# Side-chain recognition between a minibinder and a protein-L-isoaspartate O-methyltransferase

A histidine stood among the leucines of a target helix, a polar ring on a largely hydrophobic surface beside a run of β-strands. The target was the protein-L-isoaspartate O-methyltransferase of Hyphomicrobiales, and its partner was an 86-residue minibinder.

Target sequence: MTPDELKIVRRAYAKQITAAVKVVDERVEAAFAEVPREDFLGPGPWPIFRMRKAYVLTPTADPVYLYTDDVVGIVPERHINNGQPSLHAFLLSQAALRVGEHIVHVGAGAGYYSAIMANLVAASGRVTAIEFEQELAARARANLAAYPIISVVQGDGSSVAFDSAD

Starting binder: GAEAPVLDFSGGDDAAVFFQDRAGSKRVKLLAAVGNAKRATVYIFSISRADMRRFLPQIRKHMRDAEAFERYIEDAAARAERRERS

Structures and outcomes alike were computational: a prediction, not an assay, decided each comparison. Each mutant was made from the best design so far, the baseline, and judged against it.

## M63I

For the binder carrying M63I, predicted association was favored over the starting baseline. In a binder loop, Met63 had rested against target Gly107, whereas isoleucine met target Phe132. A branched, less flexible hydrocarbon may have fitted this spot more readily. The substitution was carried forward.

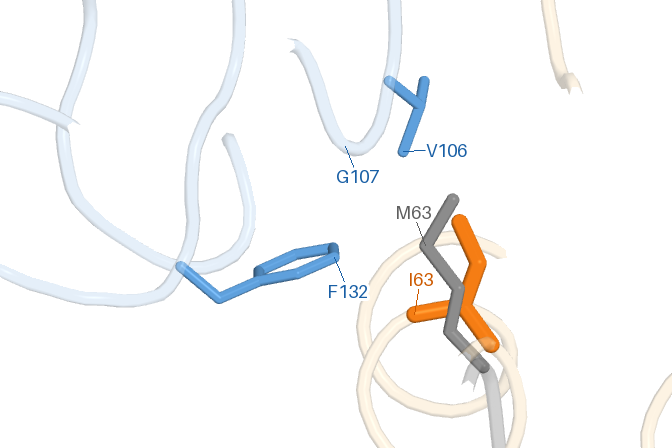
M63I, with the old side chain in gray, the new one in orange, and target Val106, Gly107 and Phe132 in blue. These views use one predicted model apiece and draw its polar contacts as dashes; some don't hold up in repeat predictions, and the text doesn't count them.

## A16P

With A16P, the binder was predicted to hold the target far more loosely than the baseline did. Ala16, in the binder's first strand, had lain against target His88; the mutant could not be placed with confidence. Proline lacks an amide hydrogen and restricts the backbone, so it plausibly distorted a strand that paired with the target.

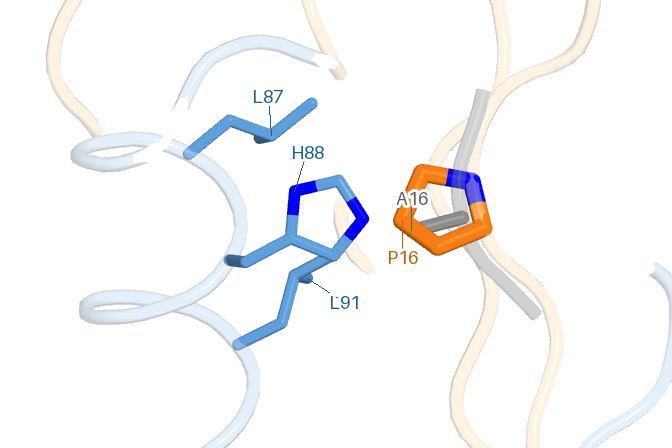
A16P beside target Leu87, His88 and Leu91.

## A16Q

Following A16Q, the target was expected to be bound worse than by the baseline. Glutamine kept the contact with target His88 and added a hydrogen bond to it, but binder Asp14 lost its hold on target Gly83 and the Gln84 backbone. The larger side chain may have displaced its neighbors. Alanine stayed.

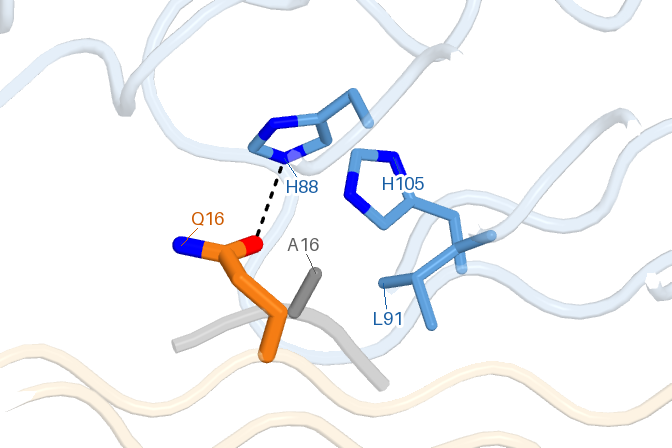
A16Q with target His88, Leu91 and His105.

## I63K

What I63K produced was weaker predicted binding. Lysine touched target Phe132 as isoleucine had, but nearby binder Leu56 and Arg64 parted from target Ile130 and His79, respectively. A charged group probably suited this nonpolar spot less well, and isoleucine was retained.

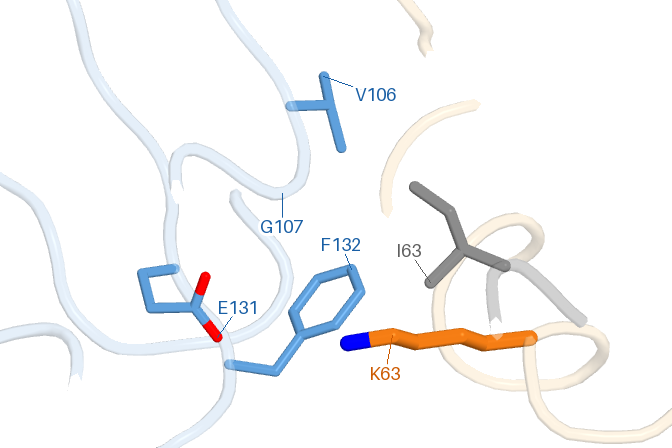
I63K among target Val106, Gly107, Glu131 and Phe132.

## F18Q

The F18Q mutant underperformed the baseline by a wide computed margin. From the binder's first strand, Phe18 had reached among target Leu91, Leu92, Ile103, His105 and Met117. With glutamine, no reliable arrangement of the complex emerged. A smaller, polar amide presumably could not replace an aromatic ring in this mostly hydrophobic pocket.

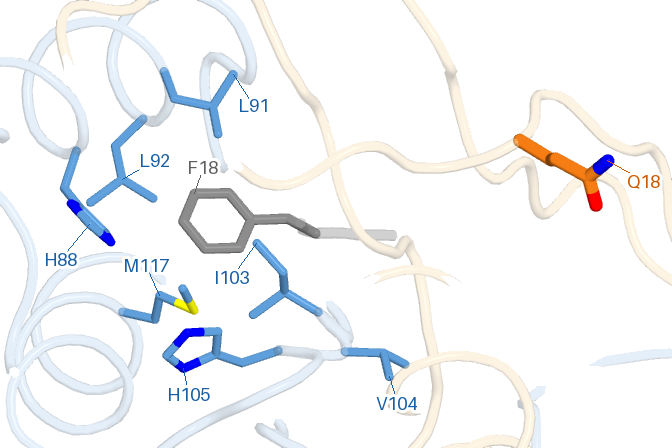
F18Q laid onto the earlier design's pose, with target Leu91, Leu92, Ile103, His105 and Met117.

## V42I

For the binder carrying V42I, modelled association was disfavored relative to the baseline. Valine and isoleucine, in the binder's third strand, both lay against target Phe90 and Leu91. The contacts did not explain the loss, and valine remained.

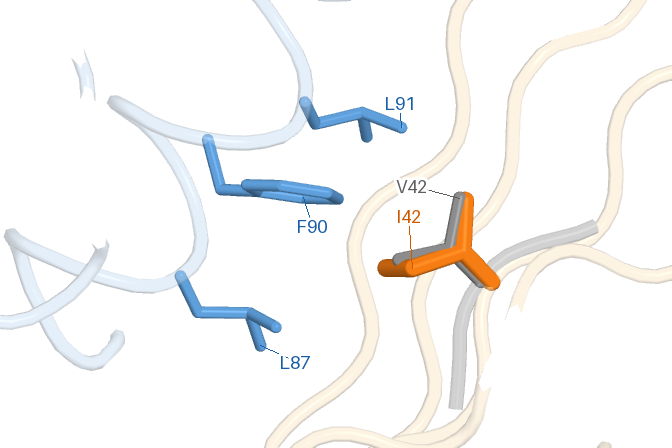
V42I beside target Leu87, Phe90 and Leu91.

## R60Q

With R60Q, the binder was predicted to bind much like the baseline. Arg60, in the binder's first helix, had leaned on target Phe132. Glutamine kept that contact, reached target Val106 and Asp156, and hydrogen-bonded to the Gly107 backbone. Binder Ile63 meanwhile left Phe132, perhaps offsetting these gains. The substitution was not adopted.

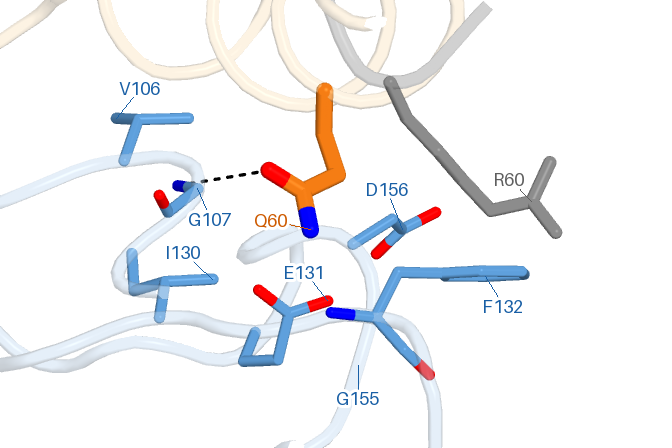
R60Q with target Val106, Gly107, Phe132 and Asp156.

## S10D

Following S10D, the target was expected to be bound better than by the baseline. In the baseline, the binder's loop residue Ser10 had only grazed target Arg52 and Gln84. Aspartate formed a salt bridge with Arg52, and the backbone of binder Gly12 gained a hydrogen bond to Gln84. Pairing opposite charges probably helped anchor this glycine-rich loop. M63I+S10D became the baseline.

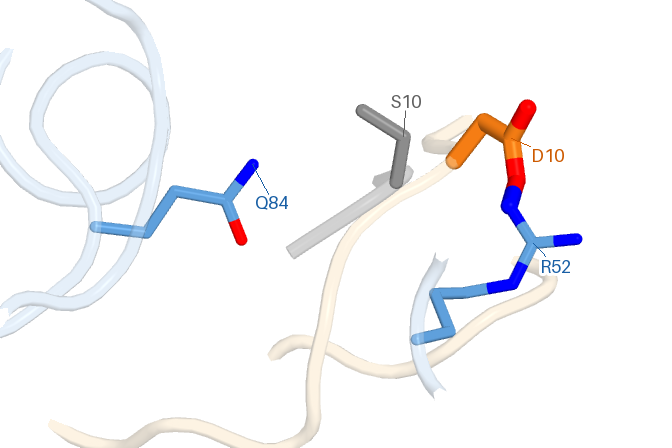
S10D with target Arg52 and Gln84.

## A15F

A15F produced weaker computed binding. Ala15, in the binder's first strand, had scarcely reached target Leu87, and phenylalanine merely brushed target His88. The hydrogen bond from binder Gly12 to target Gln84 also disappeared. The ring apparently added bulk without finding a pocket, and it was not kept.

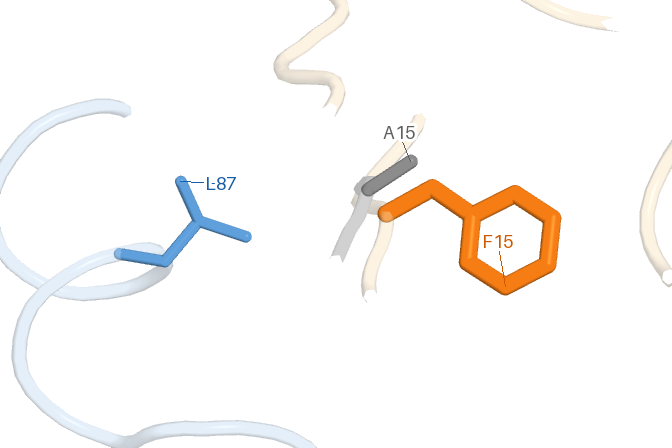
A15F beside target Leu87.

## F18Q revisited

Assessed on the newer baseline, F18Q again fell far short in the prediction. Binder Phe18 had nestled among target Leu91, Leu92, Ala95, Leu97, Ile103 and Met117, whereas the mutant's placement was uncertain. The added salt bridge at binder Asp10 evidently could not compensate for losing the ring.

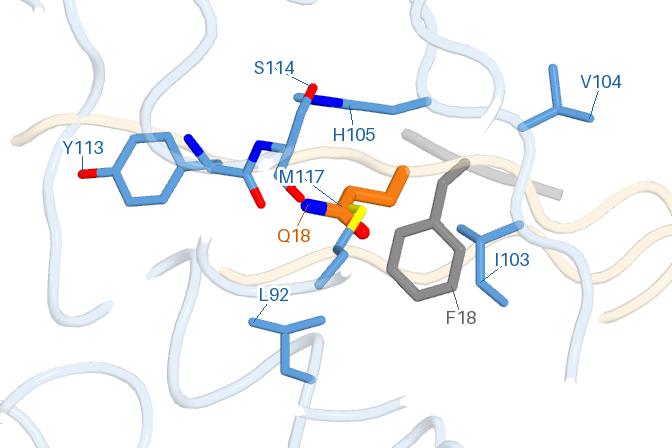
F18Q overlaid on the earlier design's pose, with target Leu92, Ile103, Tyr113 and Met117.

## R49K

For the binder carrying R49K, predicted association was on par with the baseline. Arg49, in the binder's first helix, had hydrogen-bonded to target Ser164. Lysine instead lay against target Phe162 and bonded to the Asp163 backbone. Either long, positive side chain seemed to serve, and arginine stayed.

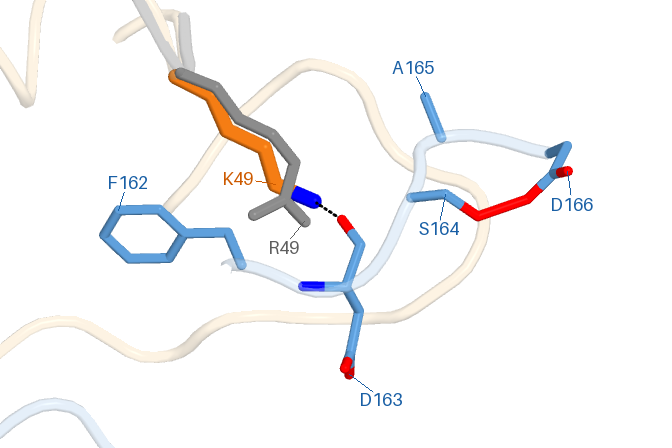
R49K with target Phe162, Asp163 and Ser164.

## R60N

With R60N, the modelled binder held the target about as tightly as the baseline did. Arginine had touched target Phe132 and Asp156; asparagine touched Val106 and Asp156 and hydrogen-bonded to the backbones of Gly155 and Asp156. As with glutamine, new hydrogen bonds brought no net benefit, possibly because they only replaced bonds to water. The baseline stood.

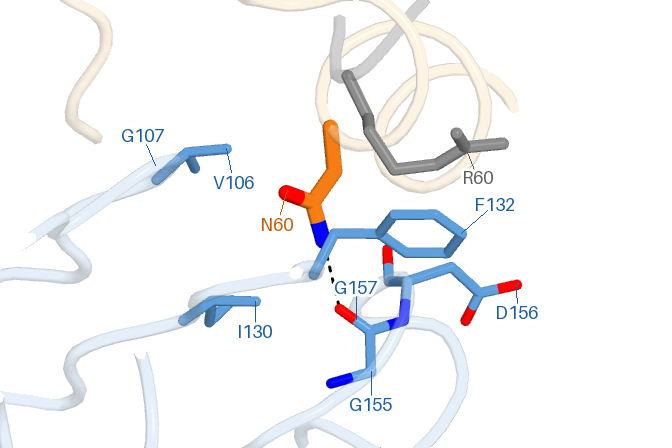
R60N among target Val106, Phe132, Gly155 and Asp156.

## I63H

Following I63H, the target was expected to be bound far worse than by the baseline. Binder Ile63 by now only skimmed target Val106, while histidine settled against target Phe132. Reaching that ring was thus insufficient, as lysine had also shown. A preference for nonpolar side chains would fit both mutants, although the contacts did not explain so large a loss.

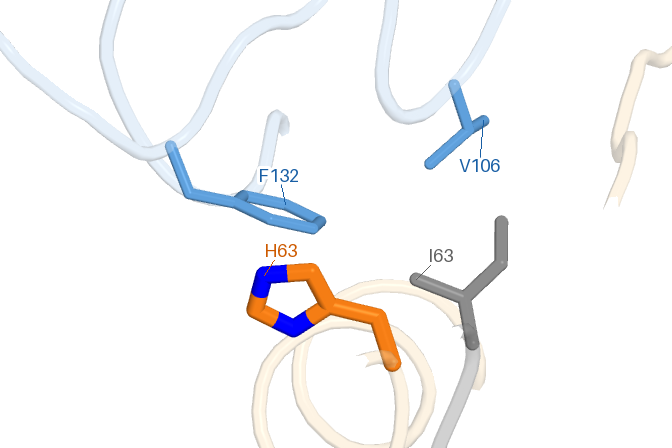
I63H with target Val106 and Phe132.

## R22E

What R22E produced was much weaker predicted binding. Arg22, in a binder loop, had formed a salt bridge with target Glu101 and a backbone hydrogen bond to target Ser164, despite lying near target Arg98. Glutamate made no lasting contact. Repulsion from Glu101 probably outweighed any attraction to Arg98, and arginine was retained.

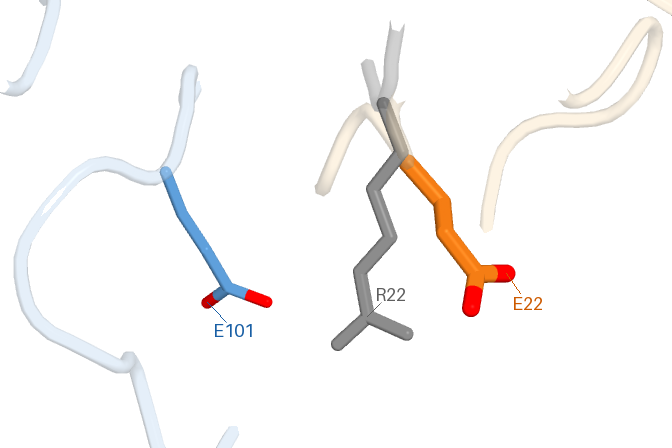
R22E beside target Glu101.

## R49E

The R49E mutant greatly underperformed the baseline in the computation. Binder Arg49 had bonded to target Ser164, but glutamate left the complex without a dependable predicted arrangement. Since lysine had been tolerated, charge was the likely cause: this stretch of the target carried the acidic Asp163 and Asp166.

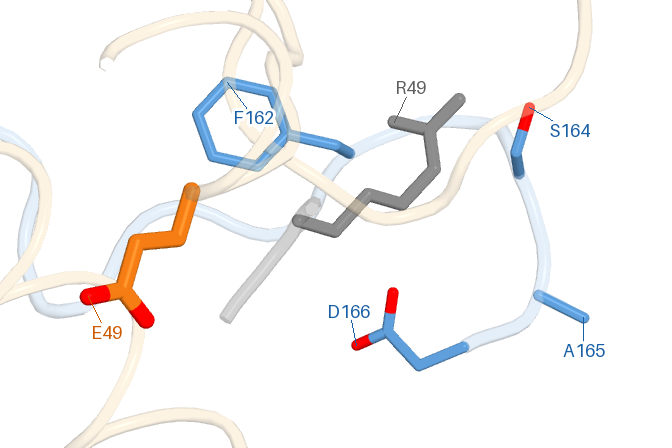
R49E laid onto the earlier design's pose, with target Phe162, Ser164, Ala165 and Asp166.

## R60A

For the binder carrying R60A, predicted association was favored over the baseline. Alanine gave up target Phe132 and kept Asp156. Elsewhere, binder Phe19 reached target Phe162, the backbone of binder Asp13 bonded to target Asn81, and binder Gly11 replaced Gly12 as a partner of target Gln84. A small side chain with a strong helical preference may have let the binder settle as arginine, glutamine and asparagine had not. The substitution was carried forward.

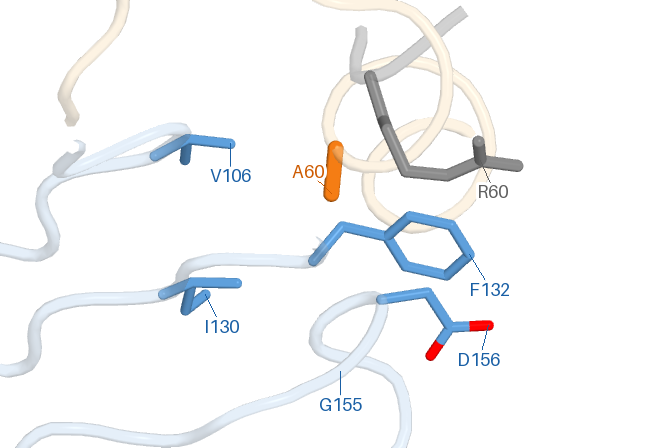
R60A with target Val106, Ile130, Phe132 and Asp156.

## A16K

With A16K, the binder was predicted to bind far more loosely than the baseline. Lysine kept alanine's contact with target His88 and extended to Leu91. However, binder Phe9 lost target Gln84 and Leu87, and the salt bridge between binder Asp10 and target Arg52 broke. As with glutamine, extra length here appeared to disturb the preceding binder residues.

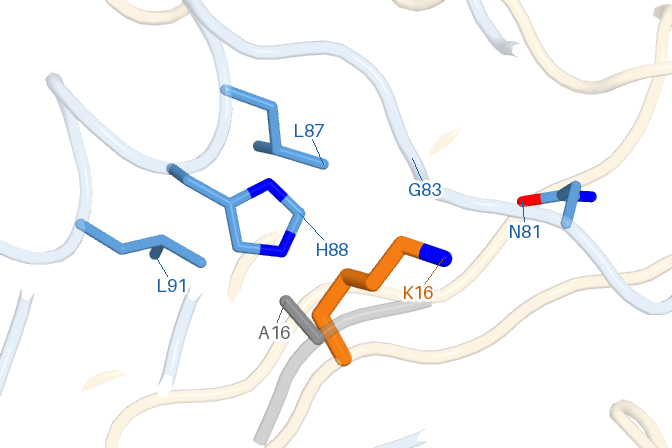
A16K among target Leu87, His88 and Leu91.

## M63I+S10D+R60A

The best design overall carried M63I+S10D+R60A. Its interface was modelled with confidence, and its predicted binding was far better than that of the starting binder.

Final binder: GAEAPVLDFDGGDDAAVFFQDRAGSKRVKLLAAVGNAKRATVYIFSISRADMRRFLPQIAKHIRDAEAFERYIEDAAARAERRERS

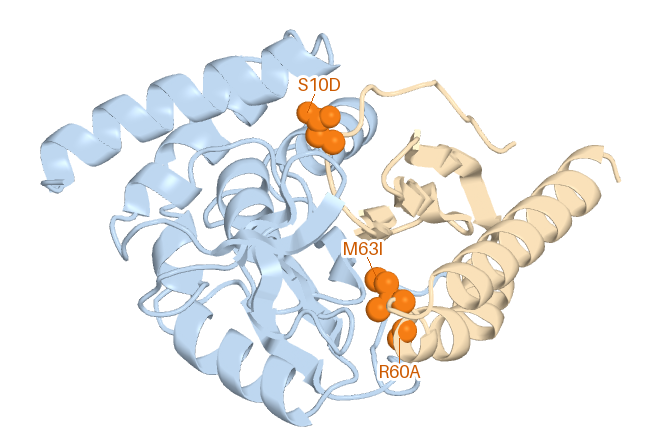
The final complex, with the target in pale blue, the binder in pale orange, and the side chains changed by M63I+S10D+R60A as orange spheres.

## What the target asked of a binder

The predictions favored a binder strand that paired through the backbones of Val17, Phe19 and Asp21 with target Val106, Val104 and His102. That strand set Phe18 into the hydrophobic pocket around target Leu92, Ile103 and Met117, where glutamine was a very poor replacement. Small residues were preferred nearby: alanine over proline, glutamine or lysine at binder position 16, facing target His88, alanine over phenylalanine at 15, and valine over isoleucine at 42.

Around this core, the predictions favored complementary charges: aspartate at binder position 10 for target Arg52, arginine at 22 for target Glu101, and arginine or lysine at 49 near the target's acidic end. Near target Phe132 and Asp156, they favored alanine at binder position 60 and isoleucine at 63. They argued against glutamate at 22 or 49, against lysine or histidine at 63, and against assuming that an added hydrogen bond would strengthen the interface.